# Mutating a nanobody against a Sphingomonas XRE family regulator

Target, an XRE family transcriptional regulator from Sphingomonas: MTAPPRARLVITADMARKNLGAIAAERGITLTSLSALLGRSAAYMQQYVQRGSPKWLDPDDRLLLAKHLQVDERLLGARDPWTPGEG

Starting nanobody, numbered sequentially along its chain: QVQLQESGGGLVEAGGSLRLSCLGSGLVSSLFIMGWFRQAPGKEREFVASISRVDGSTNYADSVKGRFTISRDNAKNTVYLQMSSLKPEDTAVYYCAGLGLRELEVWGQGTQVTVSS

A model of the two together, with the target as the first chain:
């Protein structure tokens, strides 16, 4: 049995999608380009960010976005996150 | 590069109120989420409340909903925790924390809150 997880800041579904939108906007990265990165329809990331559909990103999509954007996966809702500098 | 310092703790009677402050210094704008945790003697540190930089939205632990309010003053780089209807069970060291883009969670040193019955 593993040790209990450390206490962590709570990231709600709404916070996660809005964090992603803010990161993209601050860096001038279009949501369409992030959809293309994921291999999904052009509107996919806009629907996620603006409408919360889906409520949570697929874990594989979330990891790819975190690595591409070089951000801590916890900001995107991960419980056991990939962190920049880990490979 | 970001440092957090809590203040406002103290002794208060049950049913009373107290306001905690968390002052940030350094590159505070890099923190997307800030919040409060607490740790009572002999217990694990637990989440209390958080607030988003992006839209000001908040989240609370069930045990404090309706009694505690988190708020943020961006001009002062300060996050507040307004605590009311305090109970002896709220006695703990309260920690301010933040999460930024590339760094592990940033934590303050804590401030003691003691609620007497």
């Amino acid at each position: 049995m593993t040790a209990p997880p450390r206490a962590r800041l709570v990231i709600t579904a709404d916070m996660a999608r809005k964090n992603l939108g803010a990161i993209a906007a601050e860096r001038g990265i279009t949501l369409t380009s992030l959809s293309a990165l994921l291999g999904r329809s052009a509107a996919y990331m806009q629907q996620y960010v603006q409408r919360g559909s889906p409520k949570w990103l697929d874990p594989d999509d979330r990891l790819l976005l975190a690595k591409h954007l070089q951000v801590d996966e916890r900001l995107l809702g991960a419980r056991d996150p990939w962190t920049p500098g880990e490979g | 590069q970001v440092q957090l310092q809590e203040s406002g703790g103290g002794l208060v009677e049950a049913g009373g109120s107290l306001r905690l402050s968390c002052l940030g210094s350094g590159l505070v704008s890099s923190l997307f989420i800030m919040g409060w945790f607490r740790q009572a003697p002999g217990k694990e540190r637990e989440f209390v409340a958080s607030i988003s930089r992006v839209d000001g939205s908040t989240n609370y632990a069930d045990s404090v909903k309706g009694r505690f309010t988190i708020s943020r003053d961006n001009a002062k780089n300060t996050v507040y925790l307004q605590m009311s209807s305090l109970k002896p069970e709220d006695t703990a060291v309260y920690y301010c924390a933040g999460l930024g883009l590339r760094e592990l969670e940033v934590w303050g040193q804590g401030t003691q809150v003691t609620v007497s019955s």

All structures and binding effects described here are predicted by a model, not measured by experiment.

Trial 1. The starting nanobody, the first baseline, receives I33→M + L99→G. In CDR1, I33 lies against target L9, I11 and M15; in CDR3, L99 meets target R74 and L75. The modelled interaction gets much weaker, and the baseline stays. No reliable pose emerges, but both mutations plausibly disturb hydrophobic contact, glycine by removing the side chain altogether.

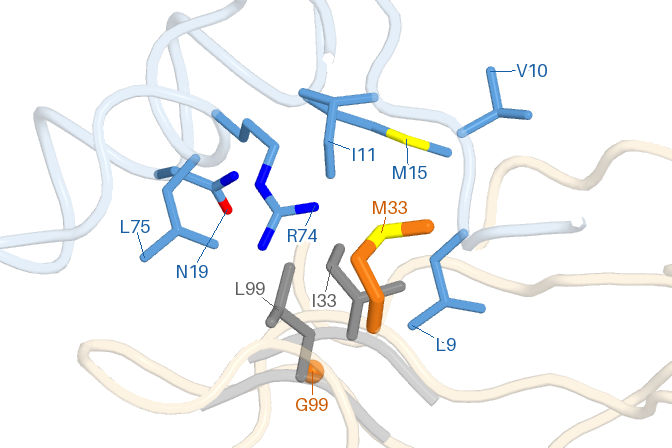
I33→M + L99→G near target L9, I11, M15, R74 and L75, with old side chains gray, new ones orange and target residues blue. Here and below, any dashes link polar atoms that lie close in one sampled model; a bond that most other predictions lack is treated as absent in the text.

Trial 2. S57→F replaces a CDR2 serine that only grazes target M15. The variant underperforms in silico and is dropped. Its placement is uncertain, though an aromatic ring may fit poorly at this edge of the interface.

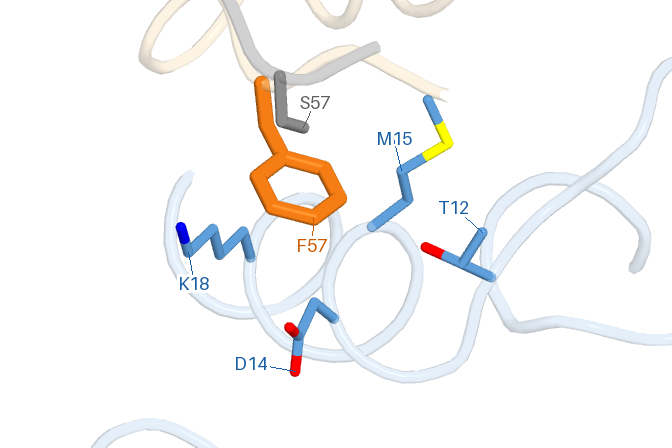
S57→F beside target T12, D14, M15 and K18.

Trial 3. S57→R + R102→L alters the same serine and a CDR3 arginine resting against target Q70. The result is a large predicted loss, without a dependable structure. Arginine at 57 might repel target K18, while leucine is a less natural partner for polar Q70. The baseline holds.

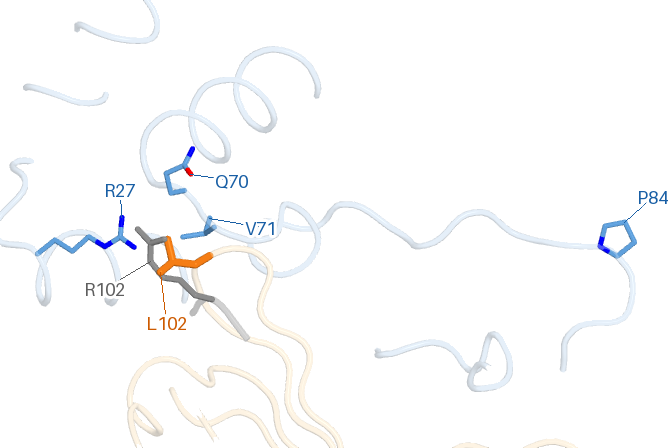
R102→L with target R27, Q70, V71 and P84.

Trial 4. A97→I + L101→M changes two CDR3 residues. A97 brushes target L9, while L101 contacts target I23 and V71 and makes a backbone-to-backbone hydrogen bond with D72. The pair is predicted to destabilize the complex and is discarded. The pose is unresolved; crowding at 97 or a looser fit by flexible methionine could be responsible.

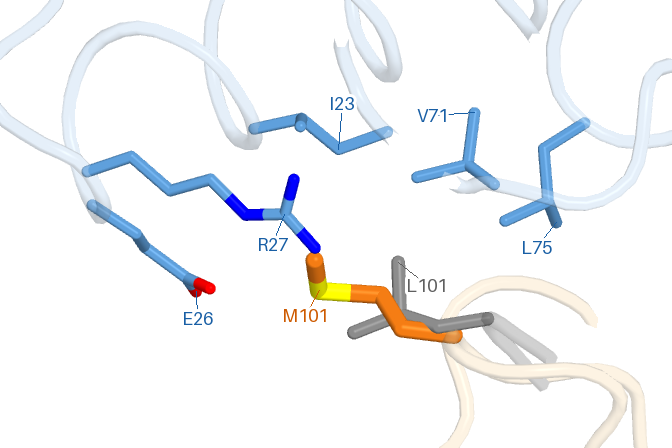
L101→M among target I23, R27, V71 and L75.

Trial 5. I33→K + L101→I revisits the binder's contacts with target L9, I11 and M15, and with I23 and V71. By the model, this variant is far less likely to bind, and it is set aside without a trustworthy pose. Lysine would bring charge to a nonpolar patch, and isoleucine's branching near the backbone may suit the second site poorly.

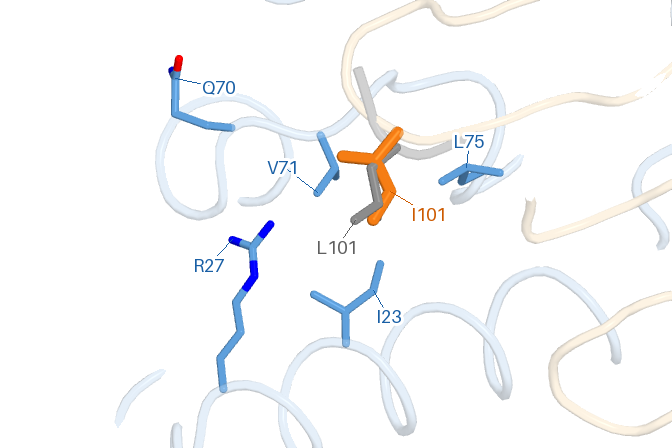
L101→I, laid onto the baseline's pose, near target I23, V71 and L75.

Trial 6. M34→V shortens a CDR1 residue at the fringe of target L9. The prediction is essentially unchanged, so the baseline remains. Valine is equally peripheral, suggesting that this side chain contributes little to recognition.

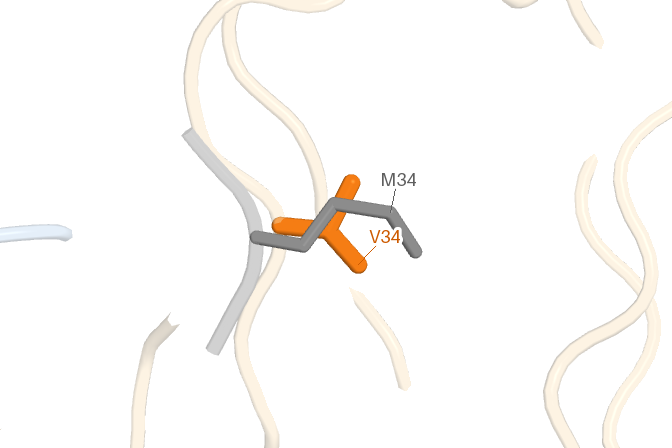
M34→V, with no target residue close enough to draw.

Trial 7. G35→K + S52→T replaces a CDR1 glycine just within reach of target L9 and a CDR2 serine set against target M15. The combination underperforms badly in silico and is not kept. The model cannot place it with confidence; a long, charged side chain may find no room where glycine sits, though threonine could also contribute.

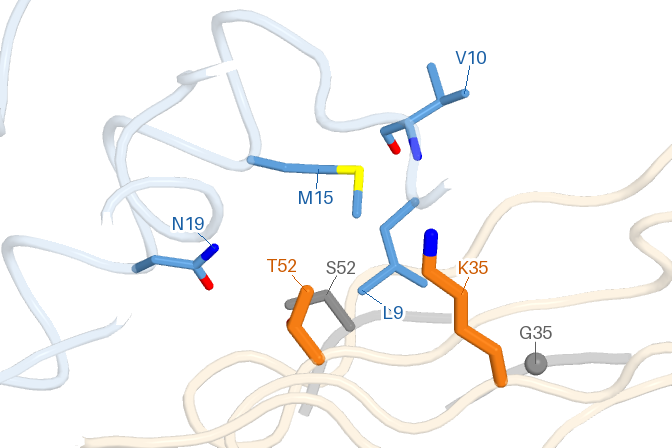
G35→K + S52→T near target L9, V10, M15 and N19.

Trial 8. F32→V removes a CDR1 ring that lies against target N19, I23 and L75. The modelled interaction gets weaker, and phenylalanine stays. Although the new pose is uncertain, valine is probably too short to cover the same helical surface.

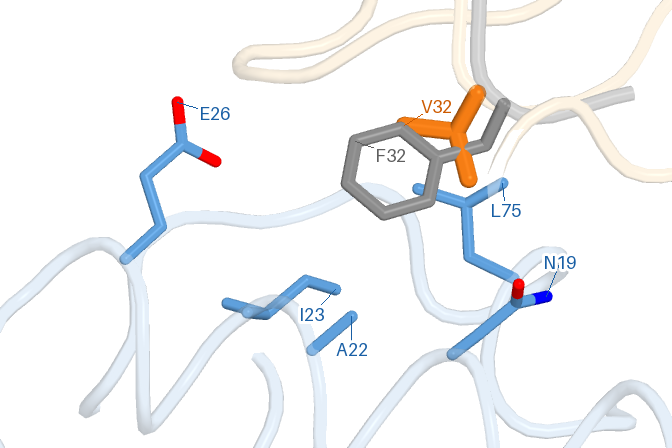
F32→V facing target N19, A22, I23, E26 and L75.

Trial 9. G98→A adds a methyl group to a CDR3 residue that skims target L9. The model finds neither gain nor loss, and the baseline stands. Alanine remains marginal to L9, and a new contact between binder E105 and target R8 brings no evident benefit.

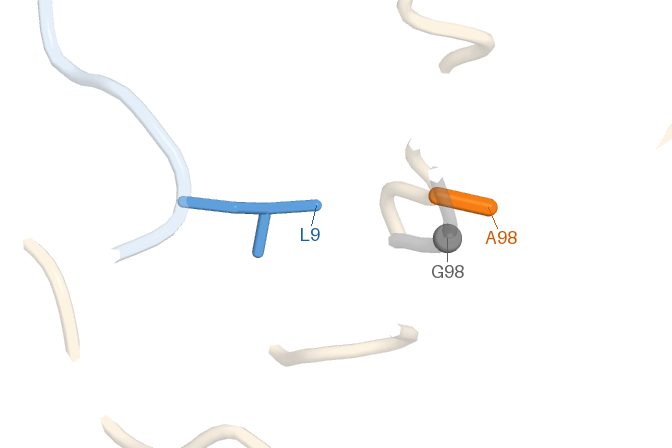
G98→A beside target L9.

Trial 10. V54→P + G100→Y changes a CDR2 valine touching target K18 and A22 and a CDR3 glycine lightly touching target D72 and L75. The pair is predicted to destabilize the complex severely and is abandoned. With no credible pose, the cause is open, although proline could distort CDR2 where it meets the target helix.

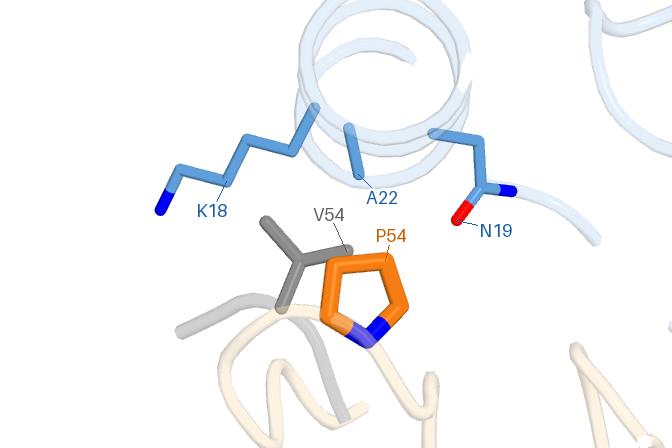
V54→P next to target K18, N19 and A22.

Trial 11. D55→I + S57→V puts two hydrophobic residues into CDR2. D55 lies against target K18 and forms a salt bridge with it, while S57 grazes target M15. A large predicted loss leaves the baseline in place. The geometry is uncertain, but isoleucine cannot pair with lysine's charge, a likely part of the cost.

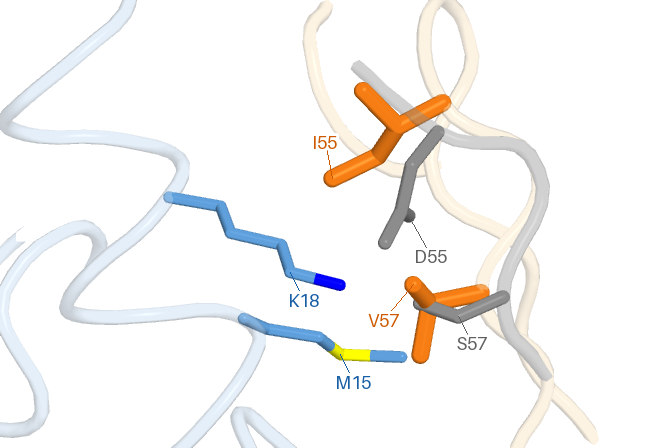
D55→I + S57→V, laid onto the baseline's pose, near target M15 and K18.

Trial 12. F32→L + E105→F replaces the ring on target N19, I23 and L75 and a CDR3 glutamate salt-bridged to target R74. The variant is much less likely to bind, by the model, and is rejected. No firm pose is found; less coverage at 32 and the missing charge pair may both matter.

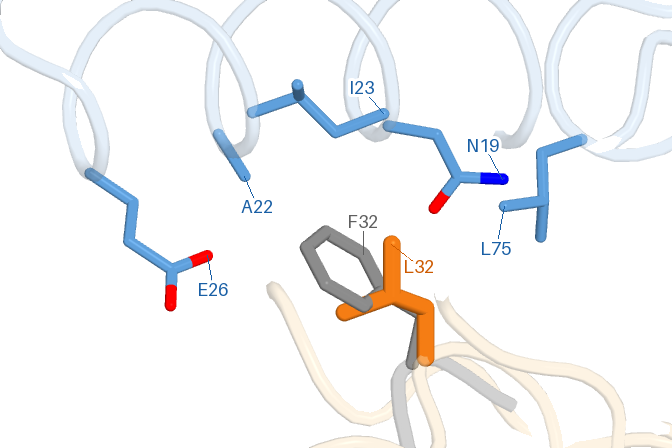
F32→L facing target N19, A22, I23, E26 and L75.

Trial 13. S50→I + N59→L replaces two polar CDR2 residues. S50 makes only glancing contact with target L9, V10 and M15, and N59 rests on target T12. The modelled interaction gets much stronger, and this becomes the baseline. I50 nestles against L9, I11 and M15, while L59 keeps the T12 contact. Binder L99 gains target D72, whereas binder I33 loses M15 and F37 loses R8. Fuller burial of the hydrophobic patch is the likely explanation, though neither mutation is tested alone.

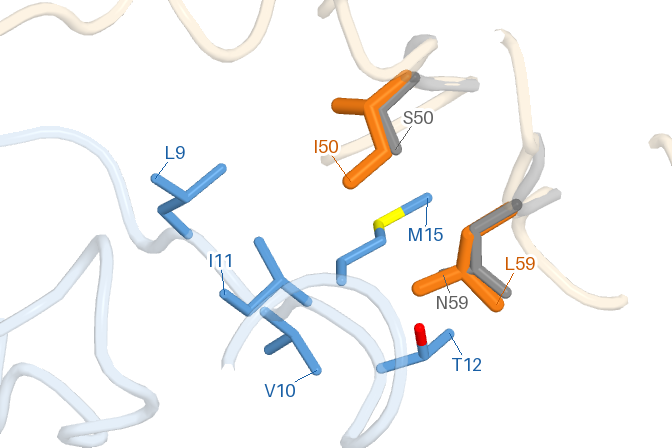
S50→I + N59→L against target L9, V10, I11, T12 and M15.

Trial 14. F32→W + L99→W enlarges the residue on target N19, I23 and L75 and the one now on target D72, R74 and L75. The pair outperforms the baseline in silico and is carried forward. W32 gives up L75 but spans target N19, A22, I23 and E26, while W99 switches to target L9. Binder D55 lies less closely against K18 but retains the salt bridge. The broad indole rings may cover more surface, although their separate contributions are unknown.

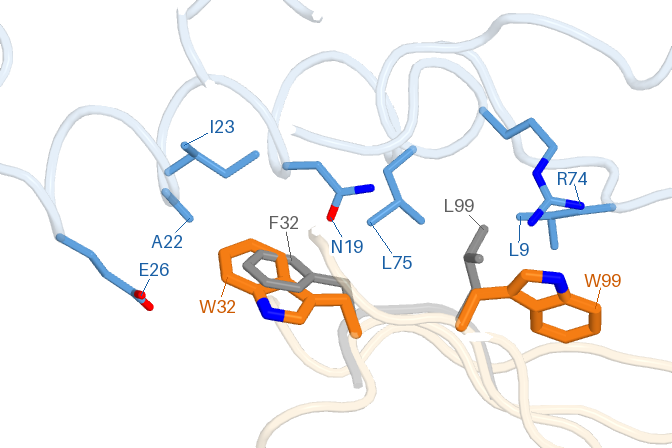
F32→W + L99→W with target L9, N19, A22, I23, E26, R74 and L75.

Trial 15. S57→I + L101→F alters the serine near target M15 and the leucine that engages target I23, V71 and the D72 backbone. The predicted loss is large, and the baseline is retained. I57 reaches target M15 and K18, but F101 only skims R27, Q70 and D72, without leucine's close fit or hydrogen bond. Binder W32 loses N19, S52 loses M15, and I50 favors L9 at the expense of I11. The ring probably fits leucine's site poorly, and the new contacts at 57 do not rescue the design.

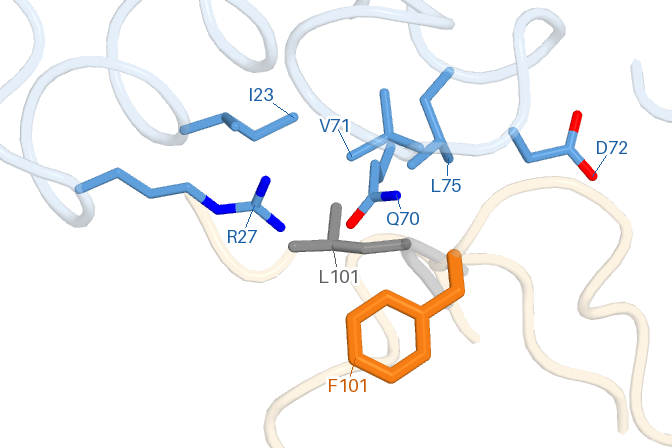
L101→F near target I23, R27, Q70, V71, D72 and L75.

Trial 16. E103→G removes a CDR3 glutamate lying against target D72. The mutation is predicted to stabilize the complex and joins the baseline. Glycine sits loosely near target D72, T83 and P84, and binder I50 closes on target L9. Relief of repulsion between two carboxylates is a plausible cause, perhaps helped by greater loop freedom.

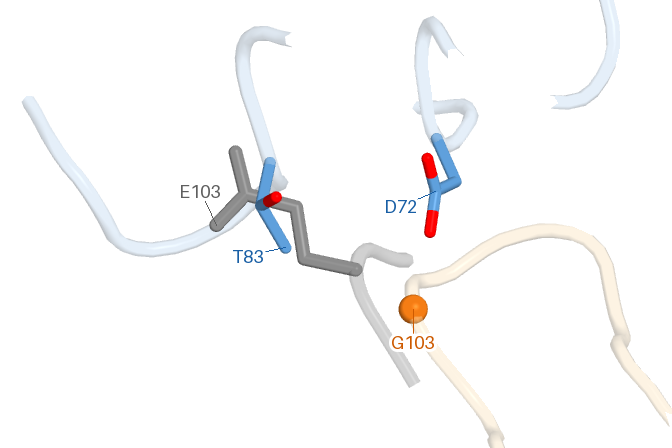
E103→G beside target D72 and T83.

Trial 17. W99→L + G100→Y changes the tryptophan on target L9 and the glycine near target D72 and L75. The variant performs about equally in silico, so the baseline stays. L99 returns to target R74 and L75, and Y100 just brushes L75. Binder W32 regains L75, R102 hydrogen-bonds to Q70, and the G103 backbone bonds to R74, but I33 and I50 both lose target I11. These changes seem to cancel. Tyrosine's tolerance here casts suspicion on proline in trial 10, though the backgrounds differ.

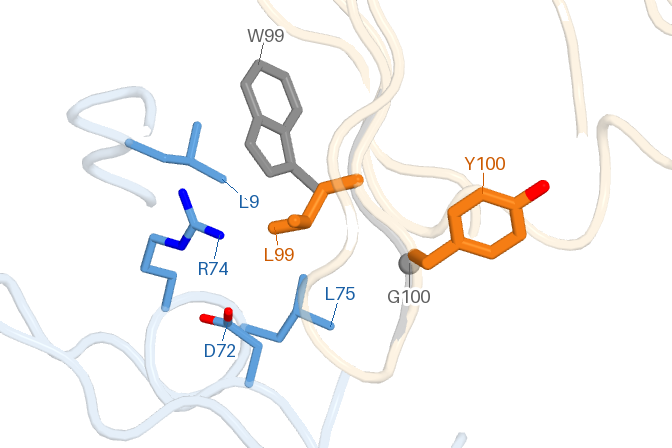
W99→L + G100→Y with target L9, D72, R74 and L75.

The best design comes from trial 16 and carries F32→W + S50→I + N59→L + L99→W + E103→G. It shows a large predicted gain over the start, with a confidently modelled interface.

Final nanobody: QVQLQESGGGLVEAGGSLRLSCLGSGLVSSLWIMGWFRQAPGKEREFVAIISRVDGSTLYADSVKGRFTISRDNAKNTVYLQMSSLKPEDTAVYYCAGWGLRGLEVWGQGTQVTVSS

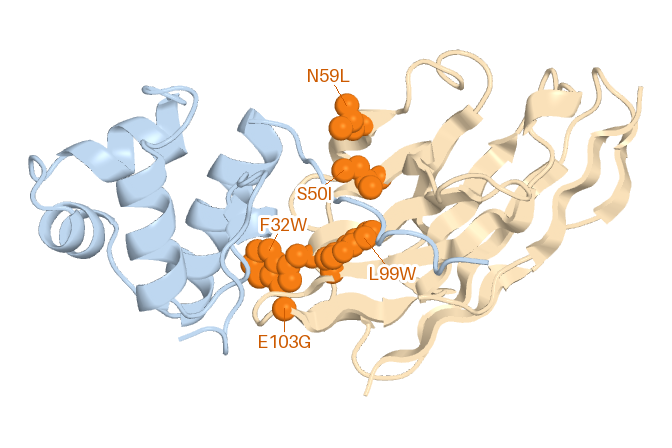
The final complex, with the target pale blue, the binder pale orange and side chains that differ from the start as orange spheres.

The predictions favor hydrophobic coverage of target L9, I11 and M15, supplied by binder I33, I50 and W99, with L59 on neighboring T12. Leucine is also workable at 99, at least alongside Y100. Along the target helix from K18 to E26, they favor a large aromatic at binder position 32, accompanied by V54. Binder L101 fits against target I23 and V71 while bonding to the D72 backbone. Framework residues F37, R45 and W107 meet target A7, and framework E44 meets P5.

Three salt bridges complete the modelled interface: binder R53 with target E26, D55 with K18, and E105 with R74. Near target D72, the model prefers glycine to glutamate at binder position 103. It argues against shrinking residue 32 or placing phenylalanine at 57. Less certainly, because the evidence comes from paired mutations, it also disfavors other replacements of S57, substitutes for L101, lysine at 33 or 35, proline at 54, glycine at 99, and removal of the acids at 55 and 105.